# A minibinder for a Vulcanisaeta RelE family toxin

An arginine on one of the target's helices stands out at this site, ringed by acidic side chains from the starting binder. The target is a RelE family toxin of a type II toxin-antitoxin system from Vulcanisaeta, and the binder is a helical protein of 79 residues. The structures and binding effects described here may be plausible, but all are computed, not measured.

Target sequence: MSEYSVRFTRKAKKTLDNLPNDVRNRILARINELIINPICEKRLKGRLERLCRMRIGDYRVVYLIDHENQVVVIIDIGKRENIYDRL

Starting binder: MDEEEEEILKIFLRMALRTGDLSLALIMADMVDDLRELLEFLKRFREEMRRKGNKEGEEIFRRMVEIIEREIEREEKRQ

Folding the sequences together gives this model.
Amino acid sequence: MSEYSVRFTRKAKKTLDNLPNDVRNRILARINELIINPICEKRLKGRLERLCRMRIGDYRVVYLIDHENQVVVIIDIGKRENIYDRL
Amino acid sequence: MDEEEEEILKIFLRMALRTGDLSLALIMADMVDDLRELLEFLKRFREEMRRKGNKEGEEIFRRMVEIIEREIEREEKRQ
């Protein structure tokens, strides 16, 4: 059983690199679970319904799953009030 | 635009071709730093669809180009 690949947008990678070590490690562990079992925990609403989100403490991770190519794209990482500014 | 960002954008373009979902253009606009680079990227793939004779793909990317052009215009008005 092969795992999905993961790719990080520049925005997501920048945020991840600037997080405290313990928060970053928890988010990475959760992402690893996601690539082993790639399910959409919760879809965003409206025009962004193709995107999924998951919560880790005060942070949310927005992602997209492409099952055809077996890839998970991590689009954005941030606190609830700051994530996904563009509507 | 570096190679990694292009690979991610290609994922969105392939998905747009499969689904016809133009809202993917807005997701792409949110993830990039430079909307004009994204615009040129989309125009390149629109031309590729035209060369291949893929009328449906050409139309999808034409409409995505229009969406990004509107986003550029909106951004310029805020400045």
């Amino acid at each position: 059983m092969s795992e999905y690949s993961v790719r990080f947008t520049r925005k997501a990678k920048k945020t991840l690199d600037n997080l405290p070590n313990d928060v970053r490690n928890r988010i990475l562990a959760r992402i690893n679970e996601l690539i082993i079992n790639p399910i959409c925990e919760k879809r965003l609403k409206g025009r962004l319904e193709r995107l999924c989100r998951m919560r880790i403490g005060d942070y949310r991770v927005v992602y997209l799953i492409d099952h055809e190519n077996q890839v998970v794209v991590i689009i954005d990482i941030g606190k609830r009030e700051n994530i996904y500014d563009r509507l | 635009m570096d190679e990694e960002e292009e690979e991610i954008l290609k994922i969105f373009l392939r998905m747009a071709l499969r689904t016809g979902d133009l809202s993917l253009a807005l997701i792409m606009a949110d993830m990039v730093d430079d909307l004009r680079e994204l615009l040129e990227f989309l125009k390149r793939f629109r031309e590729e669809m035209r060369r291949k004779g893929n009328k449906e793909g050409e139309e999808i990317f034409r409409r995505m180009v229009e969406i990004i052009e509107r986003e550029i215009e909106r951004e310029e008005k805020r400045q």

That arginine is target Arg10, paired with binder Asp2, Glu5 and Asp33. The binder's first helix lies across the target's strands, while its second meets the loop carrying target Arg47 and Leu51. Each candidate edits the working design, the best binder so far, and is compared with it.

## The second helix

The first candidate changes binder Ile27, which rests against target Leu51, to Val. It outperforms the start in silico and becomes the working design. Val27 keeps Leu51 and adds target Ile75, while binder Leu26 reaches target Leu87. The smaller branched side chain may let the helix settle closer to this nonpolar patch.

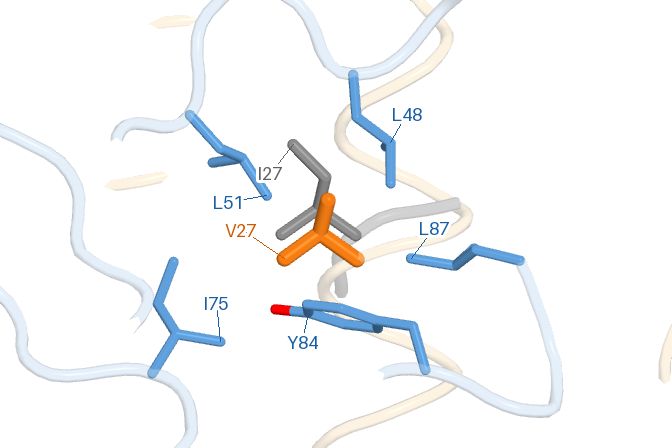
Ile27 to Val near target Leu48, Leu51, Ile75, Tyr84 and Leu87, with the old side chain gray, the new one orange and target residues blue. The close-ups each come from a single predicted structure, whose polar contacts are dashed; the text follows the consensus of the predictions, so the two can differ.

## Along the first helix

The next candidate combines Asp2 to Lys with Arg18 to Gln. Asp2 forms a salt bridge with target Arg10, and Arg18 does so with target Asp66 and Glu68. The result is a large predicted loss. Lys2 finds no stable partner, and Gln18 only hydrogen-bonds to Glu68. Both edits give up complementary charges, so either could be responsible.

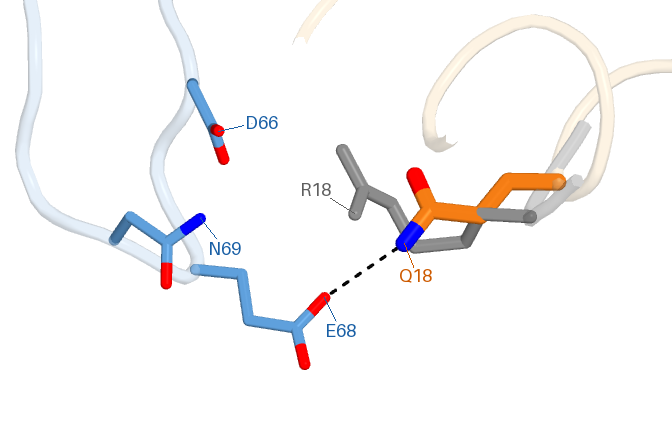
Arg18 to Gln beside target Asp66, Glu68 and Asn69.

Ile8 to Phe comes with Leu35 to Val. Ile8 lies against target Arg7 and Thr9, whereas Leu35, in the third helix, only grazes target Arg86. This pair is predicted to diminish binding sharply, and the binder can no longer be placed reliably. The phenyl ring may be too bulky here, though Val35 could also disturb the binder's fold.

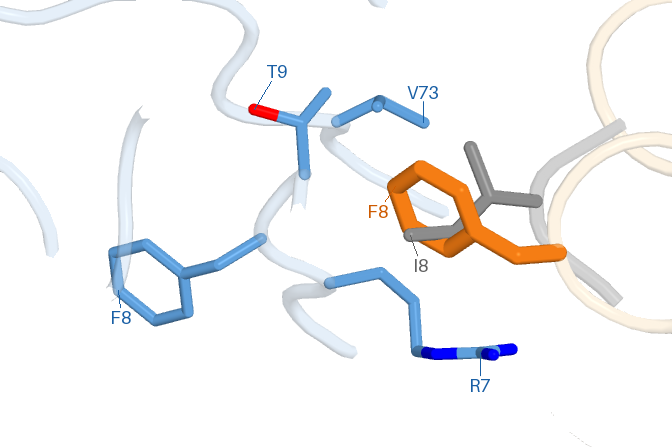
Ile8 to Phe among target Arg7, Phe8, Thr9 and Val73.

Another candidate carries Arg14 to Asn and Ile68 to Val. Arg14 brushes target Asn69, and Ile68, in the fourth helix, has no lasting target contact. Together the edits are predicted to be harmless. Neither new residue holds on to the target, so little seems to be given up or added.

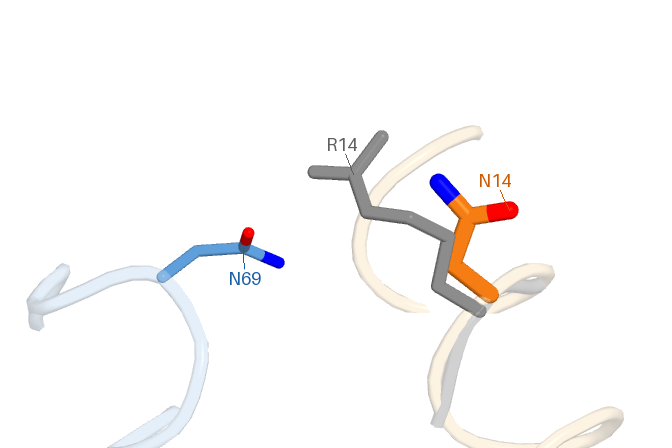
Arg14 to Asn near target Asn69.

Ile11 to Val is paired with Ala29 to Pro. Ile11 covers target Asp66, Val71 and Val73, while Ala29 hardly meets target Arg86. Predicted binding stays about level. Val11 loses Val71 and Pro29 makes no firm contact, but binder Val27 picks up target Leu48 and Tyr84, so losses and gains may cancel. The working design is unchanged.

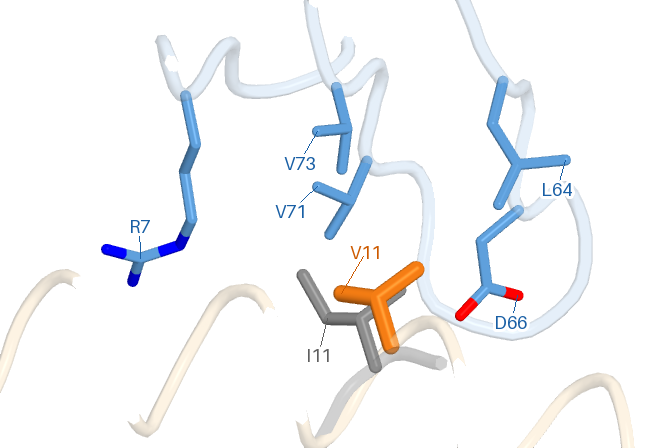
Ile11 to Val with target Arg7, Leu64, Asp66, Val71 and Val73.

## Around the target's charged side chains

Thr19 to Ala alters a residue that leans on target Arg50. The edit is expected to hurt. Ala19 scarcely reaches the arginine, which suggests that threonine's extra bulk provides useful packing against that long side chain.

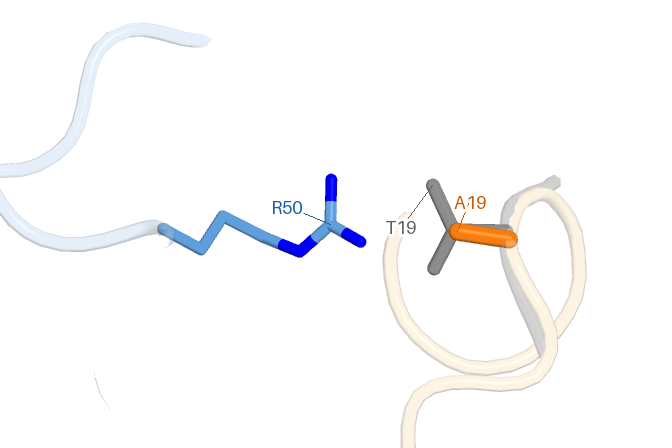
Thr19 to Ala next to target Arg50.

Glu5 to Leu replaces one of the acids paired with target Arg10. This candidate underperforms in silico. Leu5 has no persistent target contact, and the lost salt bridge is the likely cost, since a hydrocarbon cannot balance the arginine's charge.

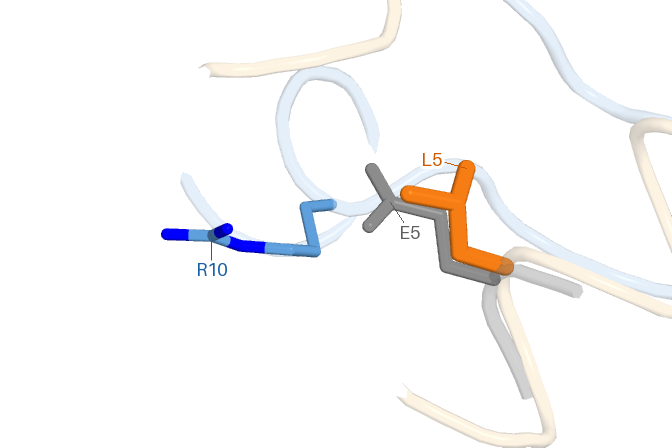
Glu5 to Leu next to target Arg10.

Arg18 to Lys swaps the base that pairs with target Asp66 and Glu68. There is no appreciable predicted change, and Arg18 stays. Lys18 bridges to Glu68 alone, so a positive charge near these acids may matter more than its exact shape.

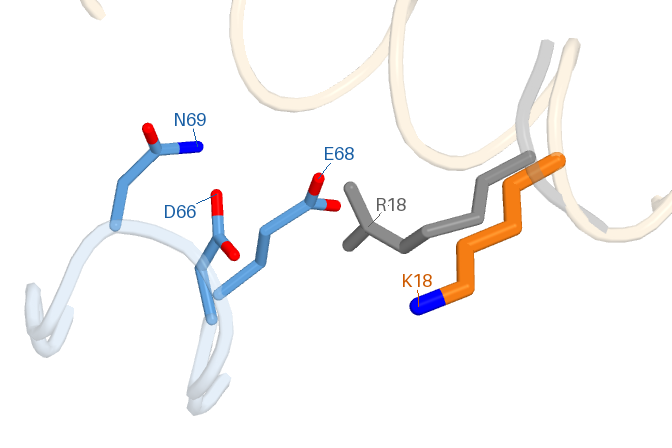
Arg18 to Lys beside target Asp66, Glu68 and Asn69.

## The middle of the first helix

Arg14 to Gln revisits the position that lightly touches target Asn69. It brings a predicted gain and enters the working design. Gln14 hydrogen-bonds to Asn69, plausibly because its amide reaches farther than that of the asparagine tried earlier. Other contacts shift too: binder Asp30 gains a hydrogen bond to target Tyr84, and binder Arg18 loses its salt bridge with target Glu68.

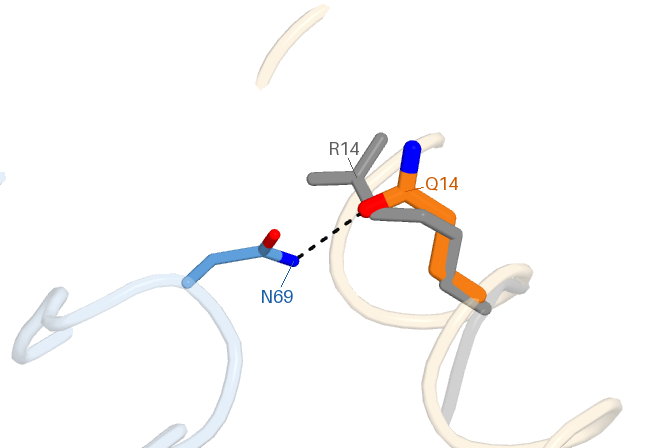
Arg14 to Gln near target Asn69.

Met15 to Val arrives with Asp34 to Glu. Met15 spreads over target Arg50, Leu64 and Asp66, while Asp34 sits in a loop with no regular target partner. The pair is predicted to boost binding, and both edits are carried forward. Val15 keeps only Asp66, and Glu34 remains unpartnered. The contacts do not explain the gain, and neither edit can be credited alone.

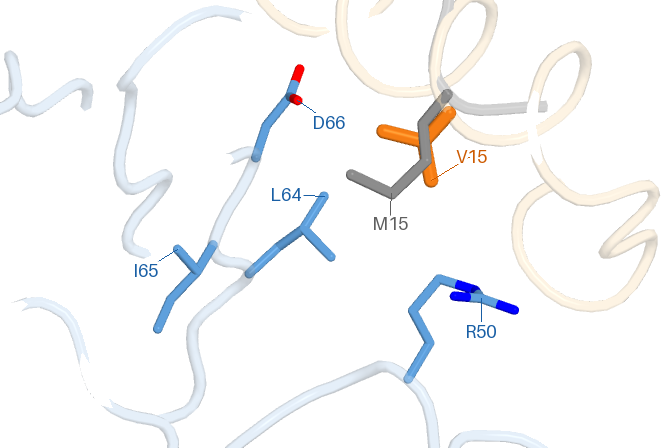
Met15 to Val with target Arg50, Leu64, Ile65 and Asp66.

## The face of the target's strands

Glu7 to Leu changes a binder residue in glancing contact with target Arg7. It is predicted to be harmful. Leu7 is just as marginal a contact, and binder Glu4 switches from target Lys13 to Arg7. Removing an acid near a basic surface may account for the loss.

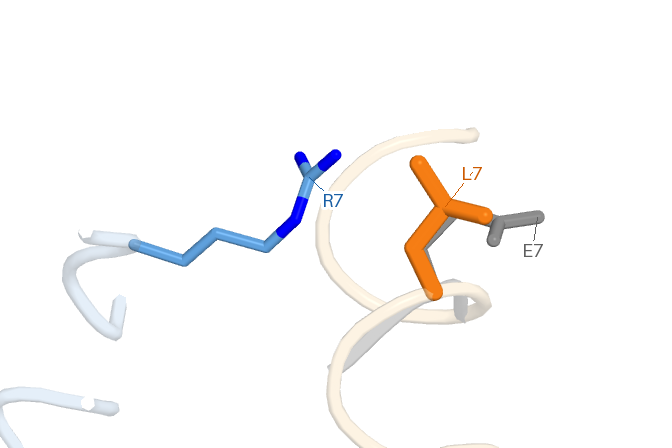
Glu7 to Leu near target Arg7.

Glu7 to Leu then appears together with Phe12 to Val. Glu7 skims target Arg7, and Phe12 sits on target Leu64 and Ile75. The candidate underperforms badly in silico. Leu7 now lies against Arg7, but Val12 loses Ile75 and hardly reaches Leu64. Since Leu7 alone costs less, the missing ring probably adds to the damage.

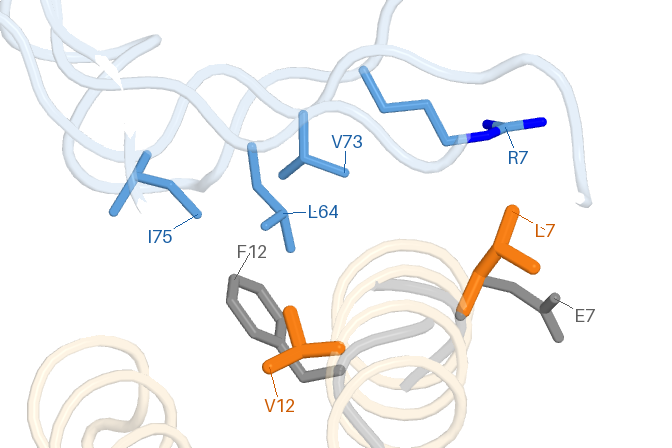
Phe12 to Val and Glu7 to Leu with target Arg7, Leu64, Val73 and Ile75.

Ile8 to Arg is combined with Val27 to Ile. Ile8 contacts target Arg7 and Thr9, and Val27 contacts target Leu51 and Ile75. A large predicted loss follows, with no dependable placement of the binder. Ile27 is compatible with docking in the starting design, so suspicion falls on Arg8, which would put a long, positive side chain beside target Arg7. No candidate tests it alone.

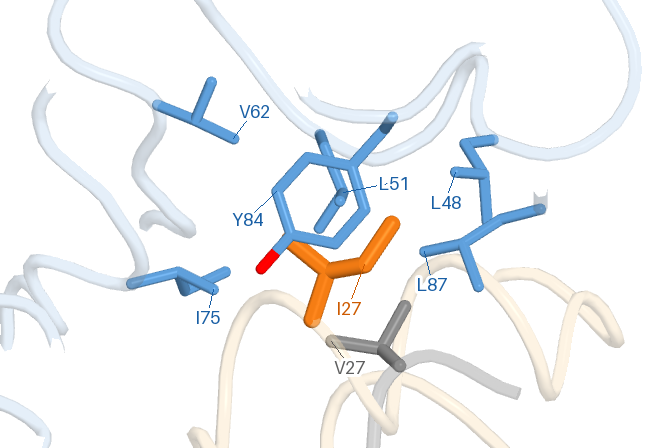
Val27 to Ile, laid onto the earlier design's pose, among target Leu48, Leu51, Val62, Ile75, Tyr84 and Leu87.

Phe12 to Val is next joined by Asp33 to Glu, changing the ring on target Leu64 and Ile75 and an acid paired with target Arg10. These edits are expected to hurt considerably. Val12 makes only slight contact with Leu64, and Glu33 fails to keep the salt bridge despite having the same charge. Both lost interactions may contribute.

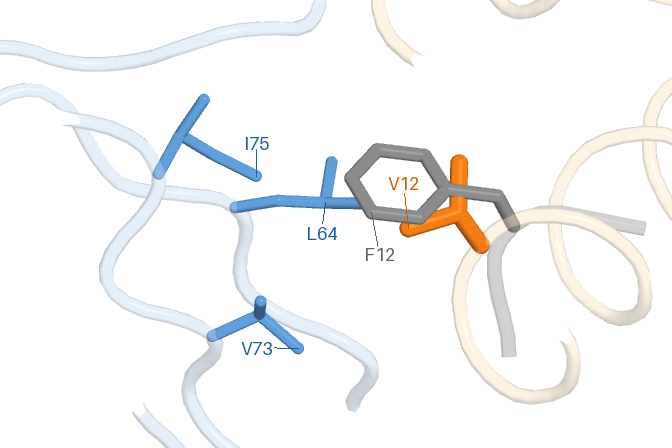
Phe12 to Val over target Leu64, Val73 and Ile75.

Ile11 to Thr edits the side chain spanning target Asp66, Val71 and Val73. The outcome is a predicted loss. Thr11 retains only Asp66, probably because it is too short and polar to cover the valines.

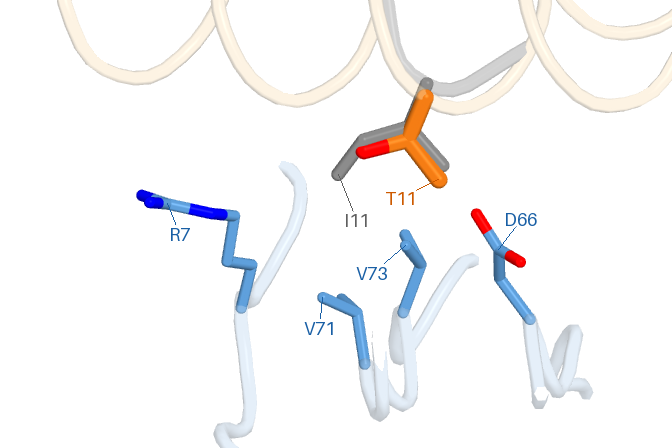
Ile11 to Thr with target Arg7, Asp66, Val71 and Val73.

Phe12 to Val, on its own, replaces the ring resting on target Leu64 and Ile75. It is predicted to diminish binding greatly. Val12 reaches Leu64 but not Ile75, and new salt bridges elsewhere do not compensate. This edit is thus enough to explain the large losses in both pairs containing it, probably because valine leaves the hydrophobic patch underfilled.

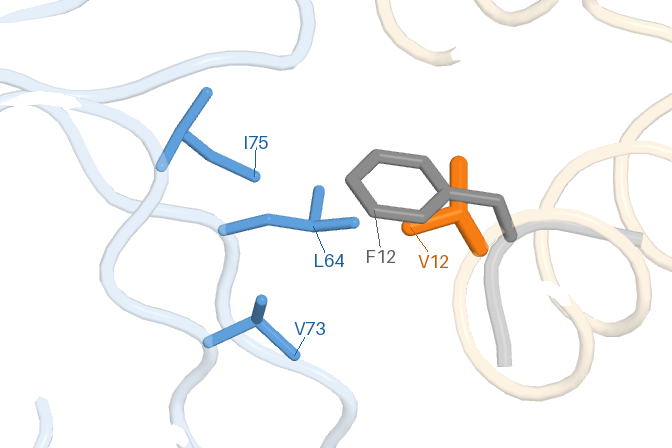
Phe12 to Val as a single edit, over target Leu64, Val73 and Ile75.

Ile11 to Val, now without a partner edit, shortens the residue on target Asp66, Val71 and Val73. It underperforms the working design in silico. Val11 keeps Asp66 and Val71 but loses Val73, suggesting that isoleucine's length is needed to span both valines. The earlier neutral result includes Pro29 and precedes the edits at positions 14, 15 and 34, any of which could explain the difference.

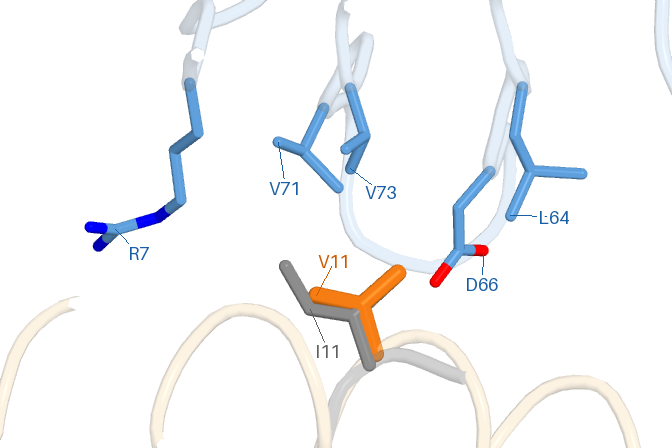
Ile11 to Val as a single edit, with target Arg7, Leu64, Asp66, Val71 and Val73.

## The whole interface

The best design carries Val27, Gln14, Val15 and Glu34. It far outperforms the start in silico, and its interface is modelled with confidence.

Final binder: MDEEEEEILKIFLQVALRTGDLSLALVMADMVDELRELLEFLKRFREEMRRKGNKEGEEIFRRMVEIIEREIEREEKRQ

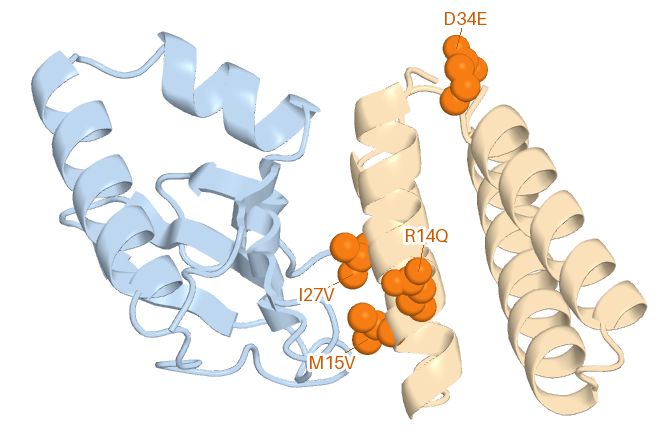
The final complex, with the target pale blue, the binder pale orange and side chains that differ from the start as orange spheres.

The predictions favor closely fitted nonpolar side chains at the center: a large ring, Phe12, over target Leu64 and Ile75, Ile11 across target Val71 and Val73, and the smaller Val27 against target Leu51 and Ile75. Ile8 is best left on target Arg7 and Thr9, although its replacements appear only in pairs. Val15 and Glu34 are favored as a combination.

Around this center, the predictions favor acids at binder positions 2, 5 and 33 for target Arg10, with the clearest evidence at Glu5, and Glu7 near target Arg7. They also favor Gln14 for target Asn69, Arg or Lys at position 18 for target Asp66 and Glu68, and Thr19 against target Arg50. The changes they disfavor are shrinking binder positions 11, 12 or 19, trading the acids for leucine and, less certainly, putting bulk or positive charge at position 8.